The target is a 2Fe-2S ferredoxin-type domain-containing protein from Blastocystis.

Target sequence: MQRFVARSLSVLPVRSFSVSFKVKYTDSKGNVKNYDVTAPEESTLLDAIKSAAIPIQNRCGGNCTCGTCAVLMSPALSDQTLMTAKESGLLRRRGKGKGYHLACQSIVTSFMEDETIEINYCRKCAVS

Starting antibody Fv, numbered sequentially along each chain: VH: EVQLVQSGPELKKPGASVKVSCKASGYNIAVDITNWVRQAPGQGLEWMGWIYPLEDEITYADDFKGRFVFSLDTSVSTAYLQISSLKAEDTAVYYCERDNKYGNWGQGTLVTVSS VL: DIQVTQSPSSLSASVGDRVTITCITSTDILSFVNWYQQKPGKVPKLLISGTSTLQPGVPSRFSGSGSGTDFTLTISSLQPEDVATYYCLQRGDLFDTFGQGTKVEIK

Co-folded model of the target and the binder:
């Protein structure tokens, strides 16, 4: 790290930039539904998706303990999305491979602009 | 503020039916699972099952398949538990609970089944 | 069906004692455990969600841990207001199961 930032003023409200992305949702009957989602940067992806009334699974409510909030990202978006060892372990136990992230552990970033994020609803998907 | 407000206590005879209501405020009842939990007098908590309106899914625990029916009316933000052919062993407090990490519970509804 | 064995069924301890309650599930199907406190005549109160996440307003003497099939609620220094029955709840993808409860009393 060879940069430093001096900050001297902050009298204005902090502004959050909004990010618009798409969600391709496959329901329990196999029907595909498409949603447009707009959410502030720095919000969790889980909260953004739930605010759009998309029925994403989240049994633990976002505690990174169940792995049910898995989403599939494009390779480009996935490469820009951080993943912890705990998150990775849950995804592996759920049989999820490359491109999968937990929505509760993912932050809305500008890299999501115009991206499509995929969700498949499945209560009986691979459980080890 | 999130609240789950249940209907008042019920006194019923064996063979009757009862419908317990659970009205949600402060969140969209359709986007979360609503659980039902039973507690007989002096006994532990017992999970009965859940209803998930956005996917039209209902799950009953094995002991509650049959006489117990969950339903929900999103237009009035209210979940319902109906028990038919009431038996004395159905005497209990019945709770609704929002399936989330914050654990919102209704206050409970006492159903008493007695001759 | 997942069986959940909570132990002990009751315990009596002195103020200041460390109290440990265990919850063992019959299988590890990516389940987790919530812990609830219920005082007589009251509704259950969520203390710990997702195995280890302390709820807002819950004293820091409460903690949860575990993974797989073995889960623990710990009260590091028992207080008089902690007299209650404690329940673990295993939450799976389809089915949930409560433990039988642990009644905690002061000697």

Every structure and every effect on binding described here is computed, not measured.

VL D96Y is likely a major setback. In the template, the best design so far, Asp96 of CDR-L3 forms a salt bridge with Arg59 in a target loop. With tyrosine there, no reliable binding pose emerges. Losing the charge that pairs with this arginine is a plausible cause, though the ring's bulk may also matter.

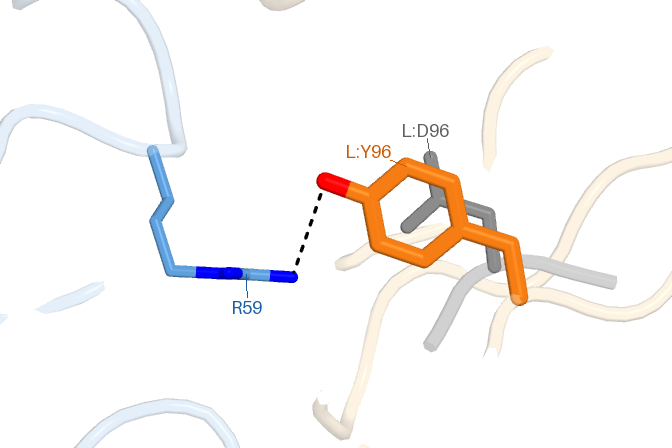
VL D96Y beside target Arg59, with the old side chain gray, the new one orange and target residues blue. Here and below, any dashes link polar atoms that lie close in one sampled model; the text counts only contacts that most of the models share.

Introducing VH E55L leaves predicted affinity about the same. Glu55 of CDR-H2 hydrogen-bonds to target Tyr25 and Ser28 and rests against Pro55 and Tyr121, but lies near the like-charged Asp27. Leucine keeps only the Tyr121 contact, and the pose shifts. VH Val31 moves from target Ala53 to Pro55, while VH Ile33 and Tyr52 reach target Arg59 and Gln57, respectively. VH Asp32 loses its salt bridge to target Lys50, and VH Trp50 leaves target Arg123. Gains and losses seem to cancel, and the template stays.

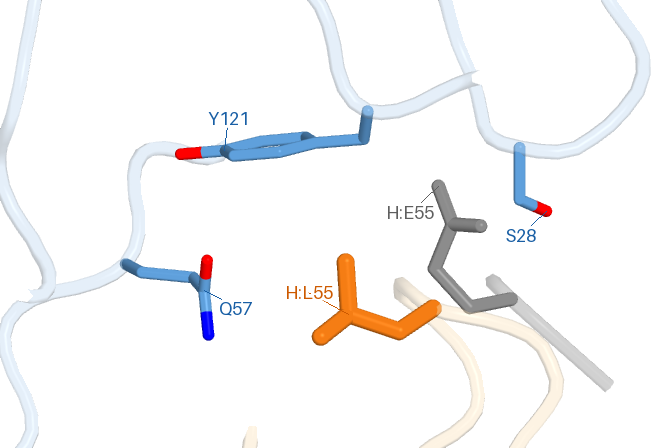
VH E55L with target Ser28, Gln57 and Tyr121, the old binder laid onto the new pose.

For VL R91A, the predicted effect on binding is strongly unfavorable. Arg91 of CDR-L3 sits close to target Arg59, so removing its positive charge might seem helpful, yet alanine leaves the complex without a dependable pose. The contacts do not explain this. The long side chain may support the surrounding loops.

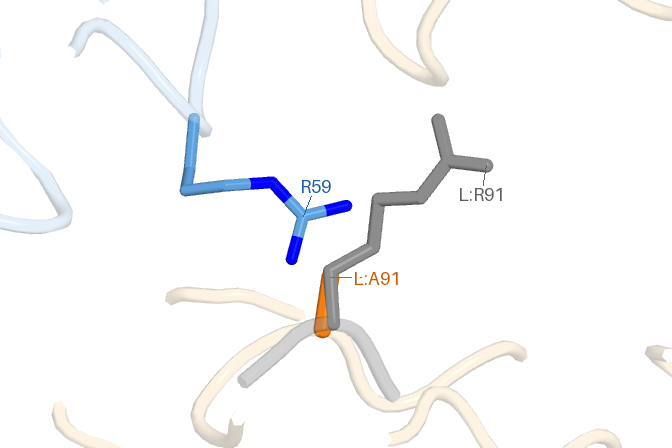
VL R91A near target Arg59, the variant laid onto the earlier design's pose.

In the VH E55L plus VL R91L/D93W variant, recognition of the target is predicted to be poorer. The candidate gives up the hydrogen bonds of VH Glu55, the charge of VL Arg91 and a salt bridge from VL Asp93 to Arg94 in a target helix. Its pose is too uncertain to show what replaces them, and no single substitution can be blamed.

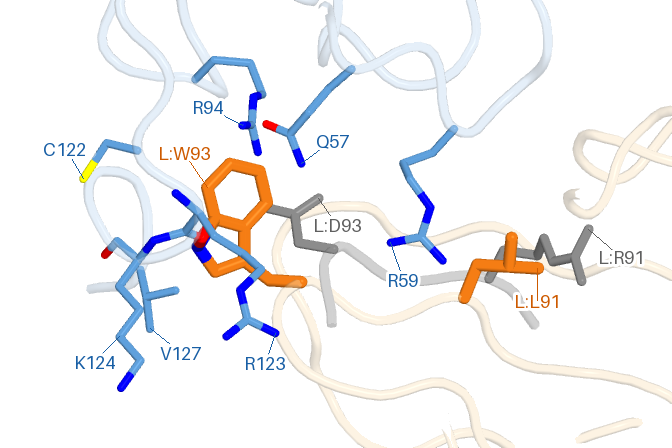
VL D93W and R91L with nearby target residues, including Arg59, Arg94 and Arg123.

VH G103S is likely a severe setback. Gly103 of CDR-H3 has no steady contact with the target, yet serine leaves the binding pose unresolved. Any explanation must be indirect: the loop may need a backbone shape or tight fit that only glycine allows.

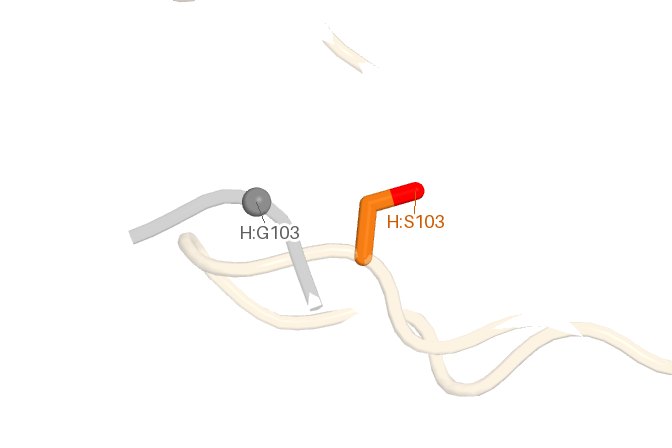
VH G103S, with no target residue close enough to be drawn.

Introducing VL D93W alone raises predicted affinity greatly. Aspartate offered one salt bridge, to target Arg94. Tryptophan lies against that same arginine as well as Gln57, Thr68, Ala126 and Val127, and hydrogen-bonds to the target backbone at Arg123. Nearby, VL Leu30 moves from target Arg93 and Arg94 onto Arg59 and Thr68, and VL Ile29 lets go of Val127. A broad ring apparently fills space that the short acid left open. This suggests that the earlier triple candidate suffered from its other substitutions or their combination. This candidate becomes the template.

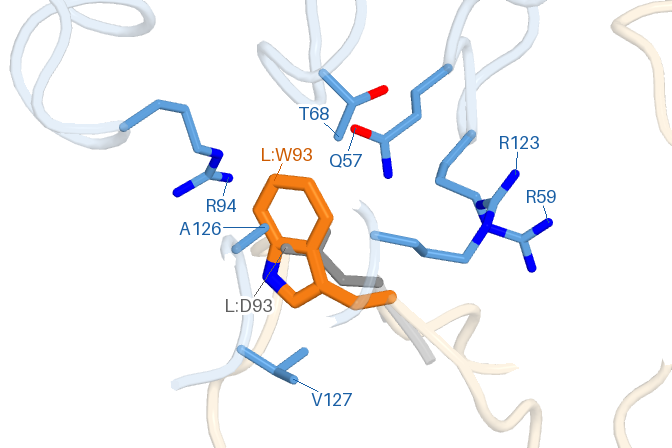
VL D93W among target residues including Thr68, Arg94, Arg123, Ala126 and Val127.

For VL R91I/W93D/L94D, the expected effect on binding is very unfavorable. In the template, Arg91 packs against target Arg59, Trp93 covers its broad patch, and Leu94 leans on target Arg123. No trustworthy pose survives their replacement. Two acids might look well suited to an arginine-rich surface, but they do not appear to make up for the lost packing.

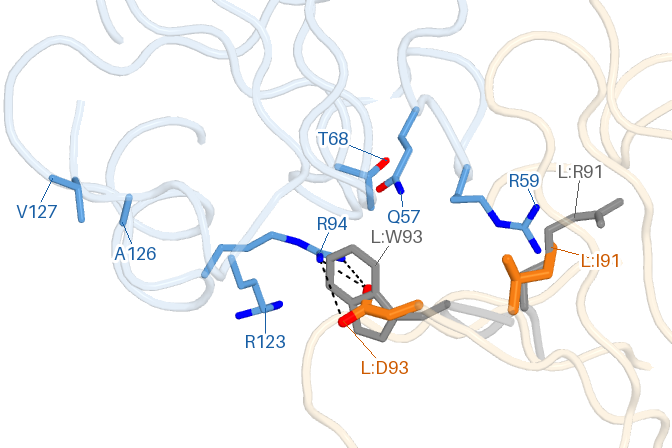
VL W93D and R91I with target residues including Arg59, Thr68, Arg94 and Arg123.

In the VH P53A plus VL T51D/T53N variant, modelled recognition of the target is better. VH position 53 makes no steady contact as either proline or alanine. In CDR-L2, Asp51 grazes target Thr65, which Thr51 did not reach, and Asn53 rests on target Asn63 as threonine did. Elsewhere, VH Lys101 gains contact with target Asn63, VL Phe32 meets Thr65, and the backbone of VL Ile29 hydrogen-bonds to Arg94. The binder may be settling more closely against this polar target loop, but no substitution can be credited individually. All three pass into the template.

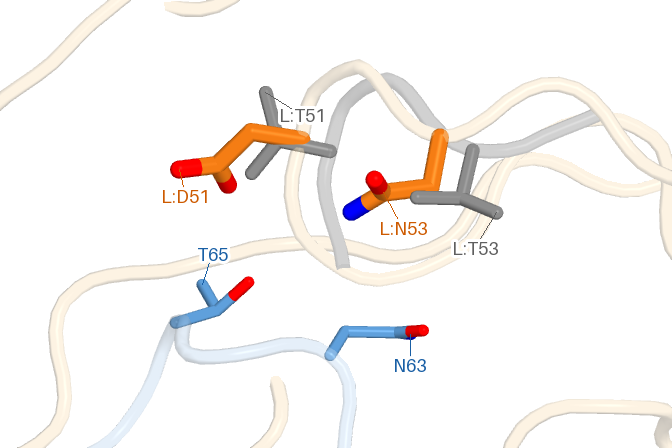
VL T53N and T51D beside target Asn63 and Thr65.

VL L30N/N53L/D96S is likely a large step backward. It removes the packing of Leu30 on target Arg59 and Thr68, puts a hydrocarbon side chain beside the polar Asn63, and takes away the charge that Asp96 pairs with Arg59. No credible pose results. The loss fits the earlier result at position 96, although any of the three could contribute.

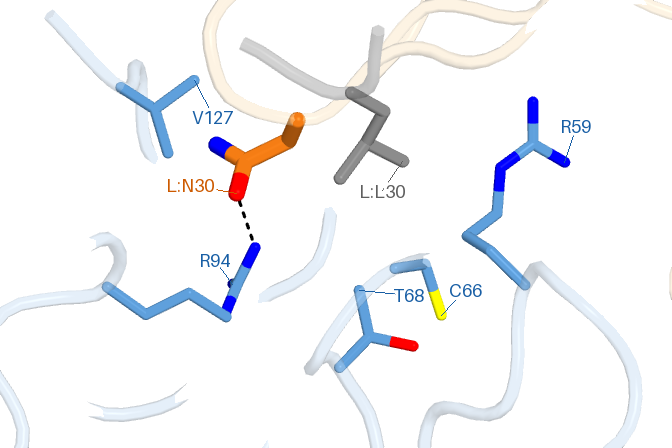
VL L30N with target residues including Arg59, Cys66 and Thr68.

Introducing VL I29E increases predicted affinity. Ile29 of CDR-L1 touches target Val127 in the template and hydrogen-bonds through its backbone to Arg94, whereas glutamate only brushes Arg94. VL Trp93 gains packing on Arg94 but loses Gln57 and its hydrogen bond to the Arg123 backbone, and VL Phe32 leaves target Thr65. These contacts do not readily account for the gain. An acid may simply suit the positively charged neighborhood, even without a salt bridge. Glu29 joins the template.

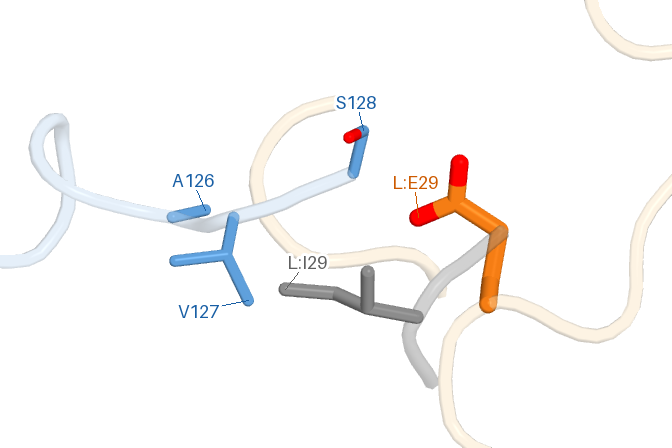
VL I29E near target Ala126, Val127 and Ser128.

For VH L54M plus VL E29Q/G92V, the computed effect on binding is strongly unfavorable. VH Leu54 sits on target Ala53 and Pro55, VL Glu29 lies at the edge of Arg94, and the backbone of VL Gly92 hydrogen-bonds to Arg59. The candidate has no well-defined pose. A branched valine could distort that backbone, but the more flexible methionine and the lost charge are also suspects.

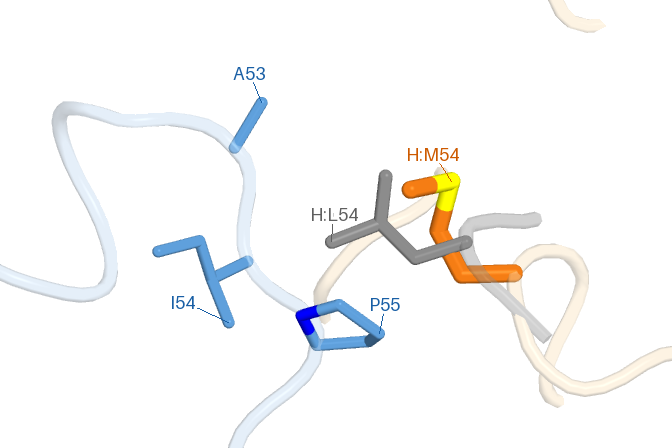
VH L54M beside target Ala53, Ile54 and Pro55.

In the VL L30G variant, predicted recognition of the target is far poorer. Leu30 nestles against target Arg59, Cys66 and Thr68. Glycine gives up all three and makes only a backbone hydrogen bond to Arg94. This position seems to need nonpolar bulk, which also fits the poor showing of the candidate carrying asparagine here.

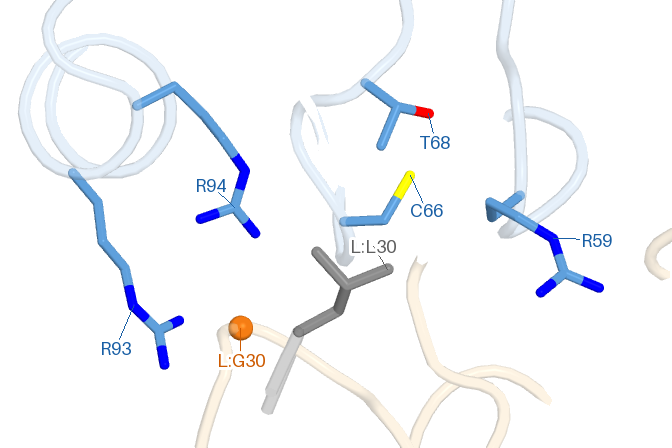
VL L30G with target Arg59, Cys66, Thr68, Arg93 and Arg94.

VH L54T is likely a serious setback. Leu54 of CDR-H2 covers the small nonpolar patch formed by target Ala53 and Pro55, and with threonine the pose can no longer be placed reliably. Shorter and partly polar, threonine probably cannot cover the same surface.

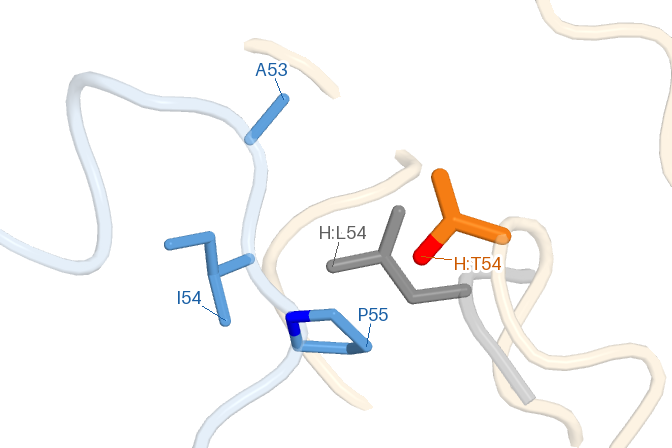
VH L54T beside target Ala53, Ile54 and Pro55.

Introducing VL R91I/G92N/W93D lowers predicted affinity sharply. Ile91 and Asn92 only skim target Arg59, replacing the packing of Arg91 and the backbone hydrogen bond of Gly92. Asp93 forms a salt bridge with target Arg94 and a hydrogen bond to the Ala126 backbone, in place of tryptophan's packing on Thr68, Arg94 and Ala126. VH Asp56 gains a salt bridge to target Lys29 and VH Glu55 bonds to the Ser28 backbone, but VH Val31 and Asp32 lose their hold on target Ala53 and Lys50. The new polar links evidently do not repay these losses.

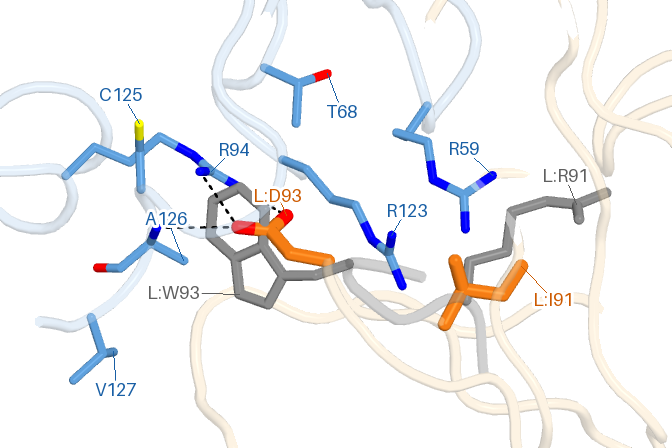
VL W93D and R91I with target residues including Arg59, Thr68, Arg94 and Ala126.

The best design overall carries VH P53A and VL I29E/T51D/T53N/D93W. It has a confidently modelled interface and is predicted to bind far better than the starting Fv.

Final sequence: VH: EVQLVQSGPELKKPGASVKVSCKASGYNIAVDITNWVRQAPGQGLEWMGWIYALEDEITYADDFKGRFVFSLDTSVSTAYLQISSLKAEDTAVYYCERDNKYGNWGQGTLVTVSS VL: DIQVTQSPSSLSASVGDRVTITCITSTDELSFVNWYQQKPGKVPKLLISGDSNLQPGVPSRFSGSGSGTDFTLTISSLQPEDVATYYCLQRGWLFDTFGQGTKVEIK

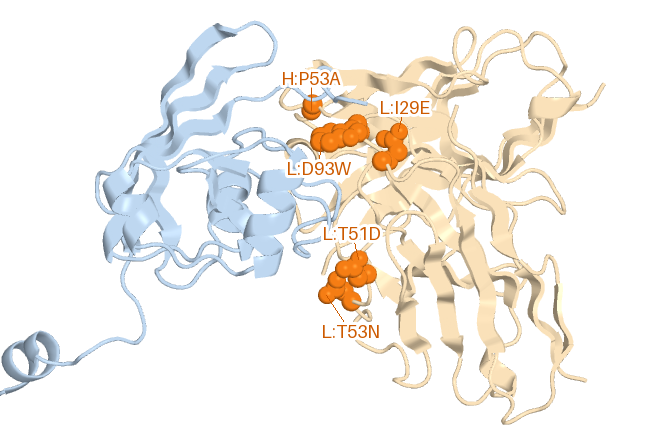
The whole final complex, with the target pale blue, the binder pale orange and side chains that differ from the start as orange spheres.

The predictions favor a binder that surrounds target Arg59, with acids at VH 99 and VL 96, leucine at VL 30, the backbone of VL Gly92 and, despite its charge, arginine at VL 91. They favor a large aromatic residue at VL 93 against target Thr68, Arg94 and Ala126, and leucine at VH 54 over Ala53 and Pro55. Around this core, the best model pairs VH Asp32 with target Lys50 and VH Glu57 with Arg123, sets VH Tyr52 on Pro55 and Tyr121, and lays VL Phe32 on Cys60 and Cys66, though none of these binder residues was varied.

At the edges, the predictions favor glutamate at VL 29 and, as a set, VH Ala53 with the polar VL Asp51 and Asn53, while VH 55 tolerates leucine. They argue against shrinking the leucines at VL 30 and VH 54, removing the acid at VL 96, replacing VL Arg91 or VH Gly103, and trading the packing of VL Trp93 for a salt bridge.